Student: The site on this Kirola-like protein from Nelumbo nucifera mixes aromatic and aliphatic side chains with charged loops. How can a minibinder cover the greasy parts while satisfying the polar ones?

The target: MAQTSKLESEIEIKSPAREYFKHFLDHTIHFHKVTPHDSRRVHILEGDGKSVGSITSWNYLSDDGKVLSAKAELEALDEENMSLTLRFFQGDIAQLYKYYKLNVQVIENKEKSFVKCCIEYEKVDEGVADSNMYMDAACRLVNWMDSYALQA

The starting binder: STLDLAQRLVAFVKERLVEAGEPEVEIRLSAAGLTATLRARRRDGRYVVERRDPDGEVSEAELDPHDFLPFLQMWIDDLLLAVRAAERRQ

Predicted structure:
């Protein structure tokens, strides 16, 4: 019944937390500029890509080097606490999971800033392997957004 | 880290294209027998970049300068992902 699983990772970032969060909210715009061909692009399908209810489509590389796709909804946004949730609900990811959610939380501790990534998911069946690929991709996204914030 | 390498590559490309005035710079990265190549030019204050991935796929982008660092970081990460994919096939 309750087959929900969680993965967590914390990634140190170099950017100030508030500046980082601003750039993370604009992530679809940044990815569009820097992913020069369709195999690695994010597209806005509905909404503006940074308001609750926005729908995006994501193309990304698997561990096997194949191009995979997923759709995501910005399900929750807490600008005051610098948190957002993306729900991935369609495409290749949905062949493995009944649902898959990524929560990103920006945190300031003393003199450093971190991003906590929490993935909550439910597999379609027990034969599905745990998803290191998607947490690894989330961590790469976090680091790419840090690069934009550093350049601002 | 990939960020540190990307920052060094940005500095290198700026030195060659902007400071030295070279028409083009080529960067080649190799890991685990895979090679990725990037050629960059400067045009009207922007970077015109052609990248060749280990599978032979070629793509081109025109980037504002502030997009160049994250672009290079993604390029390095894509090479590392290709290495991981090749290792899983063995």
């Amino acid at each position: 019944m309750a087959q929900t699983s969680k993965l967590e990772s914390e990634i140190e970032i170099k950017s100030p937390a508030r500046e980082y969060f601003k750039h993370f909210l604009d992530h679809t715009i940044h990815f569009h500029k820097v992913t020069p061909h369709d195999s690695r692009r994010v597209h806005i399908l509905e909404g503006d890509g940074k308001s609750v209810g926005s729908i995006t489509s994501w193309n990304y590389l698997s561990d096997d080097g194949k191009v995979l796709s997923a759709k995501a909804e910005l399900e929750a946004l807490d600008e005051e606490n610098m948190s957002l949730t993306l729900r991935f609900f369609q495409g290749d990811i949905a062949q493995l999971y009944k649902y898959y959610k990524l929560n990103v939380q920006v945190i300031e501790n003393k003199e450093k800033s971190f991003v906590k990534c929490c993935i909550e998911y439910e597999k379609v069946d027990e034969g599905v392997a745990d998803s290191n690929m998607y947490m690894d991709a989330a961590c790469r996204l976090v680091n790419w957004m840090d690069s934009y914030a550093l350049q601002a | 880290s990939t960020l540190d390498l990307a920052q060094r590559l940005v500095a290198f490309v700026k030195e060659r294209l902007v400071e030295a005035g070279e028409p083009e710079v080529e960067i080649r990265l190799s890991a685990a027998g895979l090679t990725a190549t990037l050629r960059a030019r400067r045009r009207d204050g922007r970077y015109v970049v052609e990248r060749r991935d280990p599978d032979g796929e070629v793509s081109e982008a025109e980037l504002d300068p502030h997009d160049f660092l994250p672009f290079l970081q993604m390029w390095i990460d894509d090479l590392l992902l290709a290495v991981r994919a090749a290792e899983r096939r063995q």

Tutor: The binder lays its second helix across target Phe31, Val34, Trp144 and Tyr148, while its Asp78 pairs with target Arg40. Every structure and binding effect here is a computed prediction, never a measurement. Each mutant is compared with the parent sequence, the best binder so far.

Student: Is the mutant with Arg51→Leu and Leu81→His worse at binding?

Tutor: Yes, it is predicted to be worse. Position 51, on strand 3, has no steady contact either way. On helix 2, His81 trades target Leu61 for Asp136 and Arg140, hydrogen bonding to the latter. The binder shifts, and its Leu69 leaves target Ser147.

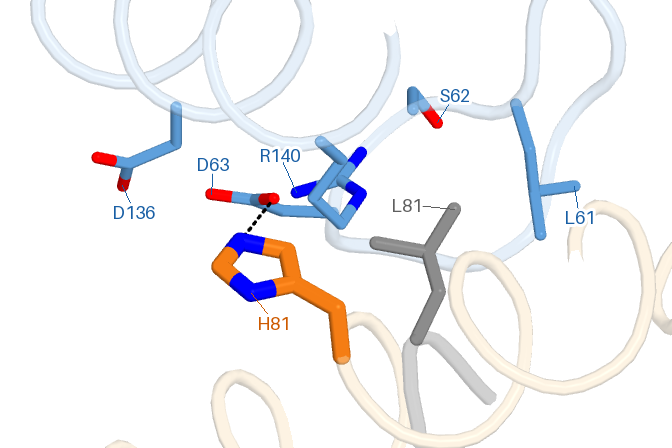
Leu81→His near target Leu61, Asp136 and Arg140, with the old side chain gray, the new one orange and target residues blue. Here and below, any dashes link polar atoms that lie close in one sampled model; the text follows the consensus of the predictions, so the two can differ.

Student: Which way does affinity move with Arg51→Leu alone?

Tutor: Sharply downward in the prediction, with no reliable binding arrangement. Arg51 has no steady target contact, so contacts don't explain this.

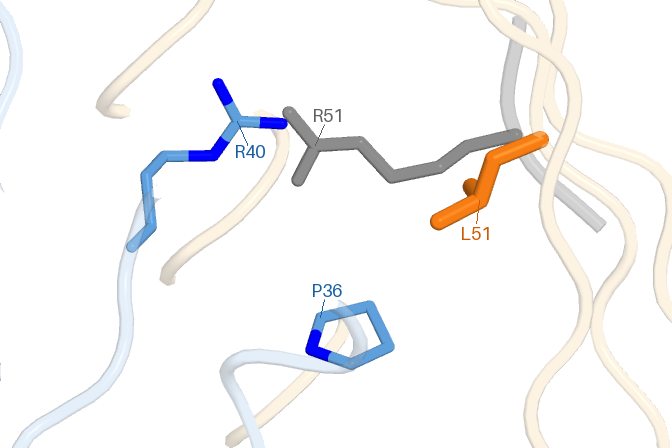
Arg51→Leu, overlaid on the parent's pose, near target Pro36 and Arg40.

Student: Do Asp67→Asn, Asp78→Ser and Arg88→Phe loosen the hold?

Tutor: Yes, the predicted hold is far weaker, and the binder's placement is uncertain. In the parent, these helix 2 residues meet target Val34, Arg40 and Asp63, respectively. Serine cannot replace Asp78's salt bridge, a plausible cost, though three charges vanish together.

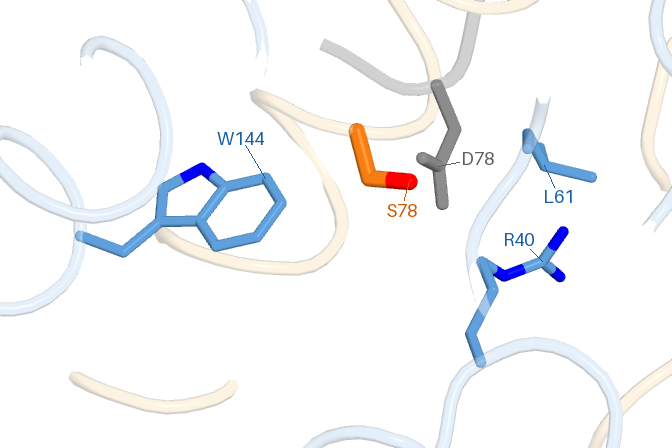
Asp78→Ser, overlaid on the parent's pose, near target Arg40, Leu61 and Trp144.

Student: Does Asp53→Glu improve recognition?

Tutor: No, predicted recognition is far worse, without a dependable complex. Asp53, on strand 3, only grazes target His37, leaving the cost of one extra methylene unexplained.

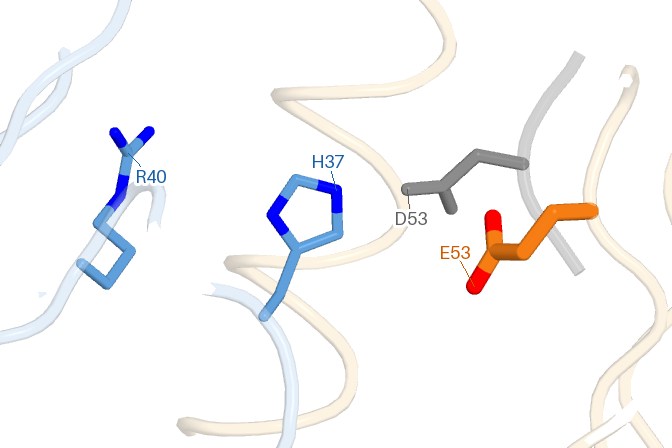
Asp53→Glu near target His37 and Arg40.

Student: Is Asp53→Glu with Ser59→Val and His66→Phe worse than the parent sequence?

Tutor: Yes, binding is predicted to be worse. Glu53 has no steady partner. Val59, on strand 4, rests against target Pro36 and His37, and Phe66, on helix 2, against Tyr148 and Gln151, where the old residues made glancing contact at most. However, binder Leu69 loses target Ser147 and Gln151.

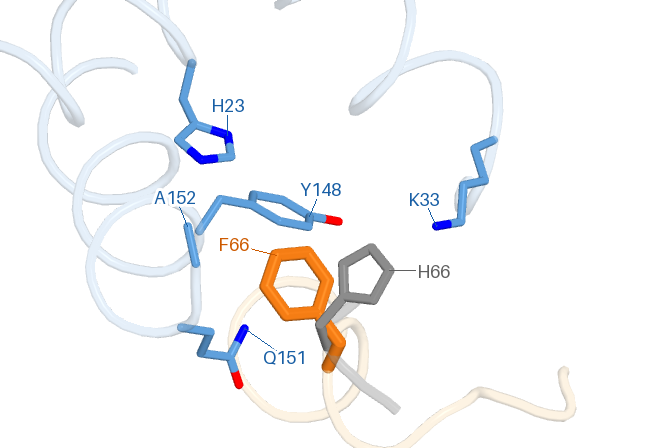
His66→Phe near target Tyr148, Gln151 and Ala152.

Student: Where does affinity go with Glu57→Thr, His66→Gln and Met74→Phe?

Tutor: Far downward, the prediction says, with no convincing placement. Glu57, on strand 4, and His66 merely brush the target, whereas Met74, on helix 2, nestles against target Phe31, Val34 and Trp144. A rigid ring may fit there less well, but no edit is isolated.

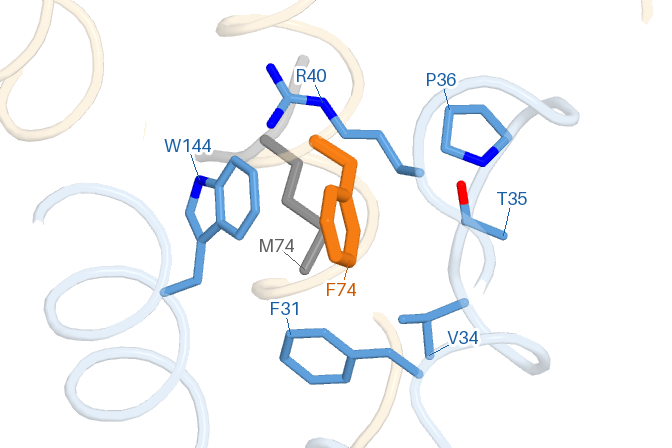
Met74→Phe near target Phe31, Val34 and Trp144.

Student: Do Leu69→Lys and Leu81→His reduce the hold?

Tutor: Yes, the modelled hold drops greatly, and no clear complex emerges. Leu69 lies against target Ser147 and Gln151, and Leu81 against Leu61. Making both more polar may sacrifice useful nonpolar packing along helix 2.

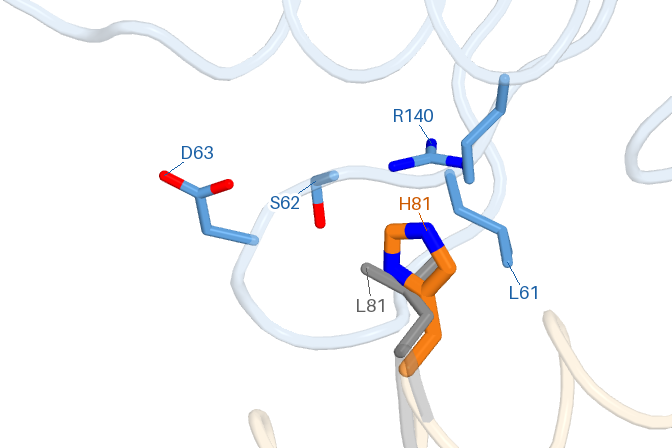
Leu81→His near target Leu61 and Arg140.

Student: Do Lys14→Arg and Ala61→Arg improve recognition?

Tutor: Yes, predicted recognition improves, and this becomes the parent sequence. Binder position 14, on helix 1, has no steady contact either way. On strand 4, Arg61 reaches where alanine could not, hydrogen bonding to target Thr35's backbone despite the like charge of target Arg41 nearby. Binder Arg51 and Ser59 also engage target Pro36. Securing this loop may explain the pair's gain.

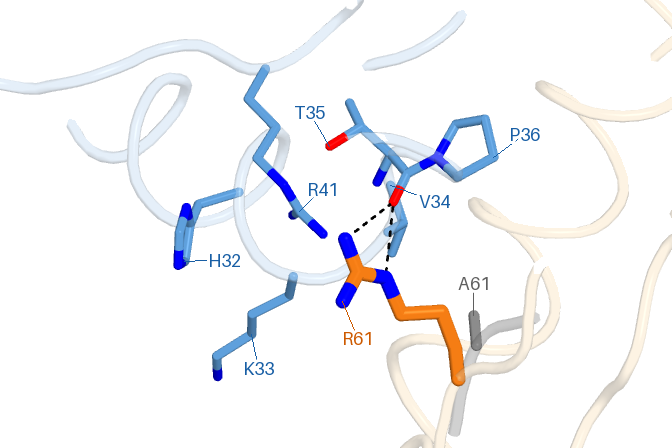
Ala61→Arg near target Val34, Thr35, Pro36 and Arg41.

Student: Is the mutant with Gln73→His and Ala82→Glu a worse binder?

Tutor: Yes, far worse by prediction, with no trustworthy pose. Gln73 touches target Trp144 and hydrogen bonds to Ser147, while Ala82, further along helix 2, has no steady contact. Either edit could be responsible.

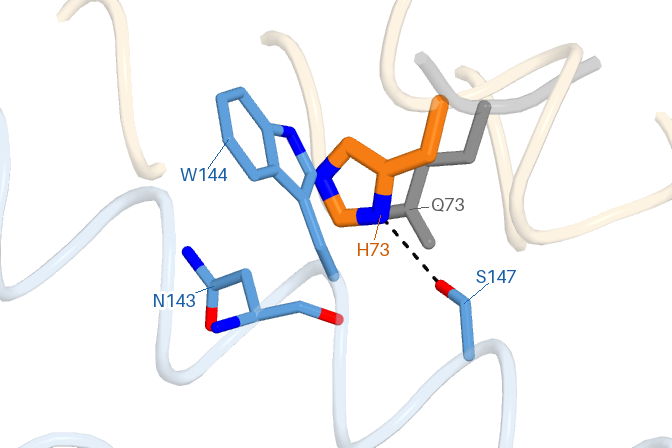
Gln73→His near target Asn143, Trp144 and Ser147.

Student: Which way does Gln7→Asn move affinity?

Tutor: Downward, as predicted. Gln7, on helix 1, skims target Lys14 and Leu150, whereas the shorter asparagine has no steady contact. Binder Ser59 also loses its hydrogen bond to target Pro36. The amide's reach may matter.

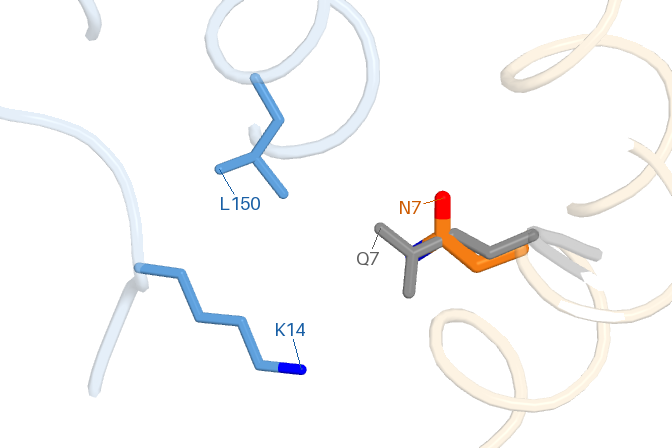
Gln7→Asn near target Lys14 and Leu150.

Student: Do Thr2→Asp and Asp67→Tyr weaken the hold?

Tutor: Yes, the predicted hold is much reduced. Position 2, on helix 1, has no steady contact either way. Tyr67 still meets target Lys33 and Val34, but packs against Tyr148 where aspartate hydrogen bonded. The binder shifts, and its Asp4 loses a salt bridge to target Lys14.

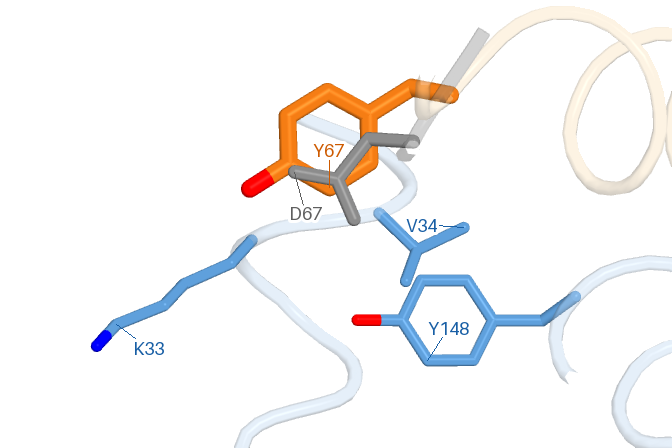
Asp67→Tyr near target Lys33, Val34 and Tyr148.

Student: Do His66→Pro, Pro70→Ala and Gln73→His improve recognition?

Tutor: Yes, modelled recognition improves, and all three enter the parent sequence. Pro66 touches target Gln151 more lightly than histidine did. Ala70 keeps target Trp144 and Tyr148 but loses Ser147, while His73 preserves glutamine's contacts, including the Ser147 hydrogen bond. Proline often suits a helix's start better than its interior, so moving it may help, though the credit cannot be divided.

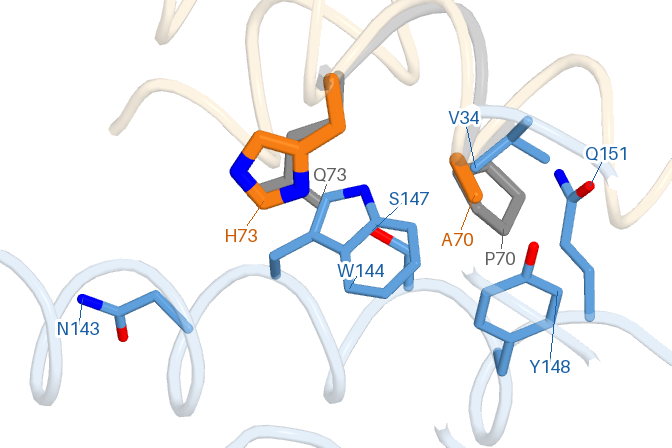
Pro70→Ala and Gln73→His near target Trp144, Ser147 and Tyr148.

Student: Is Asp67→Tyr alone worse than this parent sequence?

Tutor: No, it is predicted to be better, and it carries forward. The ring lies against target Val34 and Tyr148, giving up aspartate's Lys33 contact and Tyr148 hydrogen bond. Binder Leu3 moves onto target Cys139 and Arg140, and Gln7 hydrogen bonds to Asn143. Covering nonpolar surface probably helps here, and the earlier loss could reflect Thr2→Asp or the different helix 2.

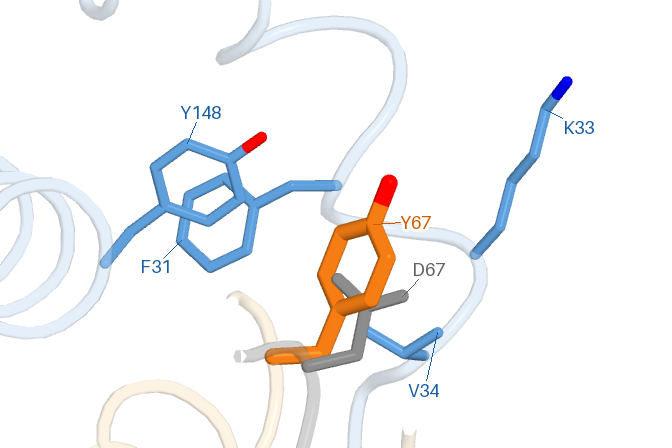
Asp67→Tyr near target Lys33, Val34 and Tyr148.

Student: Which direction does affinity take with Met74→Phe alone?

Tutor: Downward in the model. Phenylalanine keeps methionine's contacts with target Phe31, Thr35, Pro36 and Trp144 and adds Val34 and Arg40, but binder Arg61 loses its hydrogen bond to target Val34's backbone. The ring may crowd a space that flexible methionine fits.

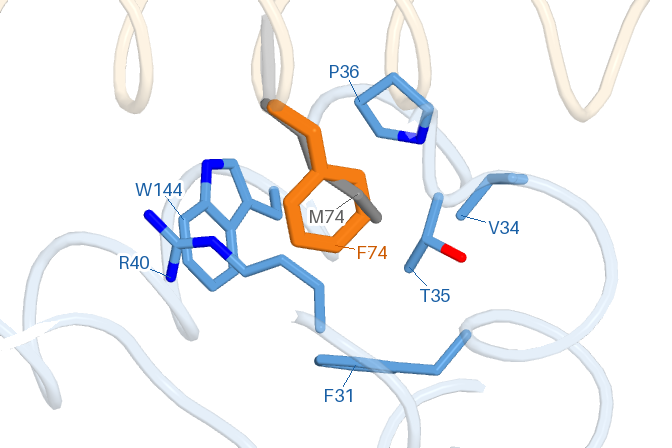
Met74→Phe near target Phe31, Val34, Pro36 and Trp144.

Student: Do Pro65→Glu and Pro66→Arg reduce the hold?

Tutor: Yes, the computed hold is far weaker. Pro65's backbone hydrogen bonds to target Gln151, and Pro66 sits against Tyr148 and Ala152. Their replacements only graze Gln151. Flexible, charged residues may unsettle the start of helix 2.

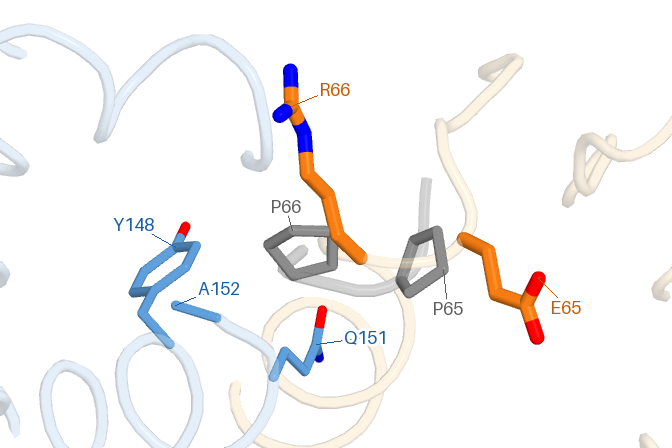
Pro65→Glu and Pro66→Arg near target Tyr148, Gln151 and Ala152.

Student: Does Pro66→Met improve recognition?

Tutor: No, predicted recognition worsens greatly. Methionine retains target Ala152 but loses Tyr148, and helix 1 gives up its contacts with target Cys139, Arg140 and Asn143. Being nonpolar seems insufficient here, so proline's compact, rigid shape probably matters.

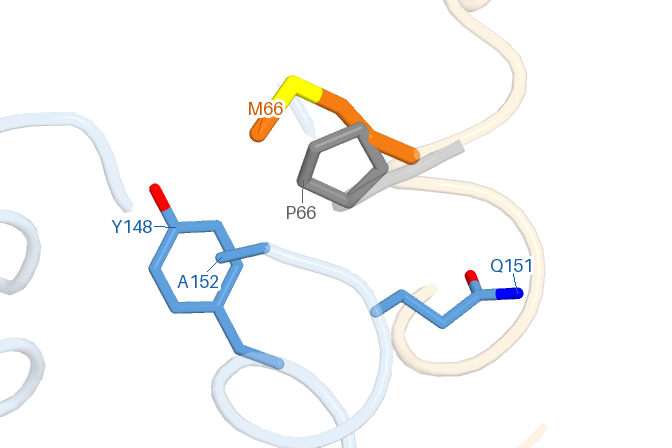
Pro66→Met near target Tyr148, Gln151 and Ala152.

Student: Is the Tyr47→Arg mutant worse at binding?

Tutor: Yes, it is expected to be worse. Tyr47, on strand 3, just brushes target Gln151, and arginine has no steady contact. Binder Arg61 loses its bond to target Val34, and Met74 leaves Thr35, suggesting an indirect effect.

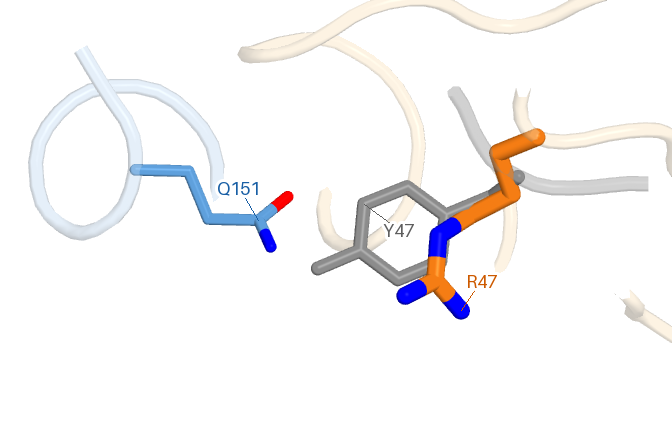
Tyr47→Arg near target Gln151.

Student: How does affinity move with Tyr67→Asp, Ala70→Pro and Met74→Leu?

Tutor: Steeply downward, by prediction. Asp67 loses target Tyr148, and branched Leu74 loses Thr35 and Pro36. Pro70 adds contact with target Trp144, but binder Arg61 loses its bonds to target Lys33 and Val34. Reversing Tyr67's gain probably contributes, though the edits come together.

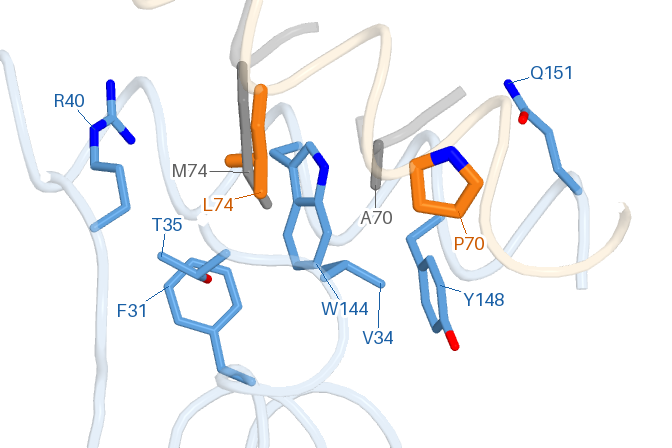
Ala70→Pro and Met74→Leu near target Phe31, Trp144 and Tyr148.

Student: Which design is best overall?

Tutor: The one carrying Lys14→Arg, Ala61→Arg, His66→Pro, Asp67→Tyr, Pro70→Ala and Gln73→His. It is predicted to bind far better than the start, with a confidently modelled interface.

Its sequence: STLDLAQRLVAFVRERLVEAGEPEVEIRLSAAGLTATLRARRRDGRYVVERRDPDGEVSERELDPPYFLAFLHMWIDDLLLAVRAAERRQ

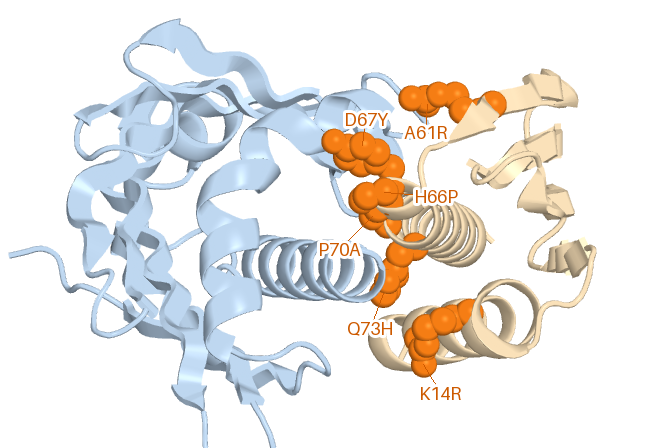
The final complex, with the target pale blue, the binder pale orange and side chains that differ from the start as orange spheres.

Student: What does this target want from a binder?

Tutor: The predictions favor a helix with well-fitted nonpolar side chains: rigid Pro66 and aromatic Tyr67 against target Tyr148, and flexible Met74 among target Phe31, Thr35, Pro36 and Trp144. Small Ala70 and the leucines at 69 and 81 complete that face, though they are only tested alongside other edits.

Around it, the favored design places polar groups with enough reach: Arg61 to the backbone of target residues 33 to 35, Gln7 to target Asn143, His73 to target Ser147, and Asp78 and Arg88 in salt bridges with target Arg40 and Asp64.

The predictions argue against phenylalanine at binder position 74, long flexible side chains replacing Pro66, and shortening Gln7. They also favor keeping binder Tyr47, Arg51 and Asp53, where edits prove costly despite little direct contact with the target.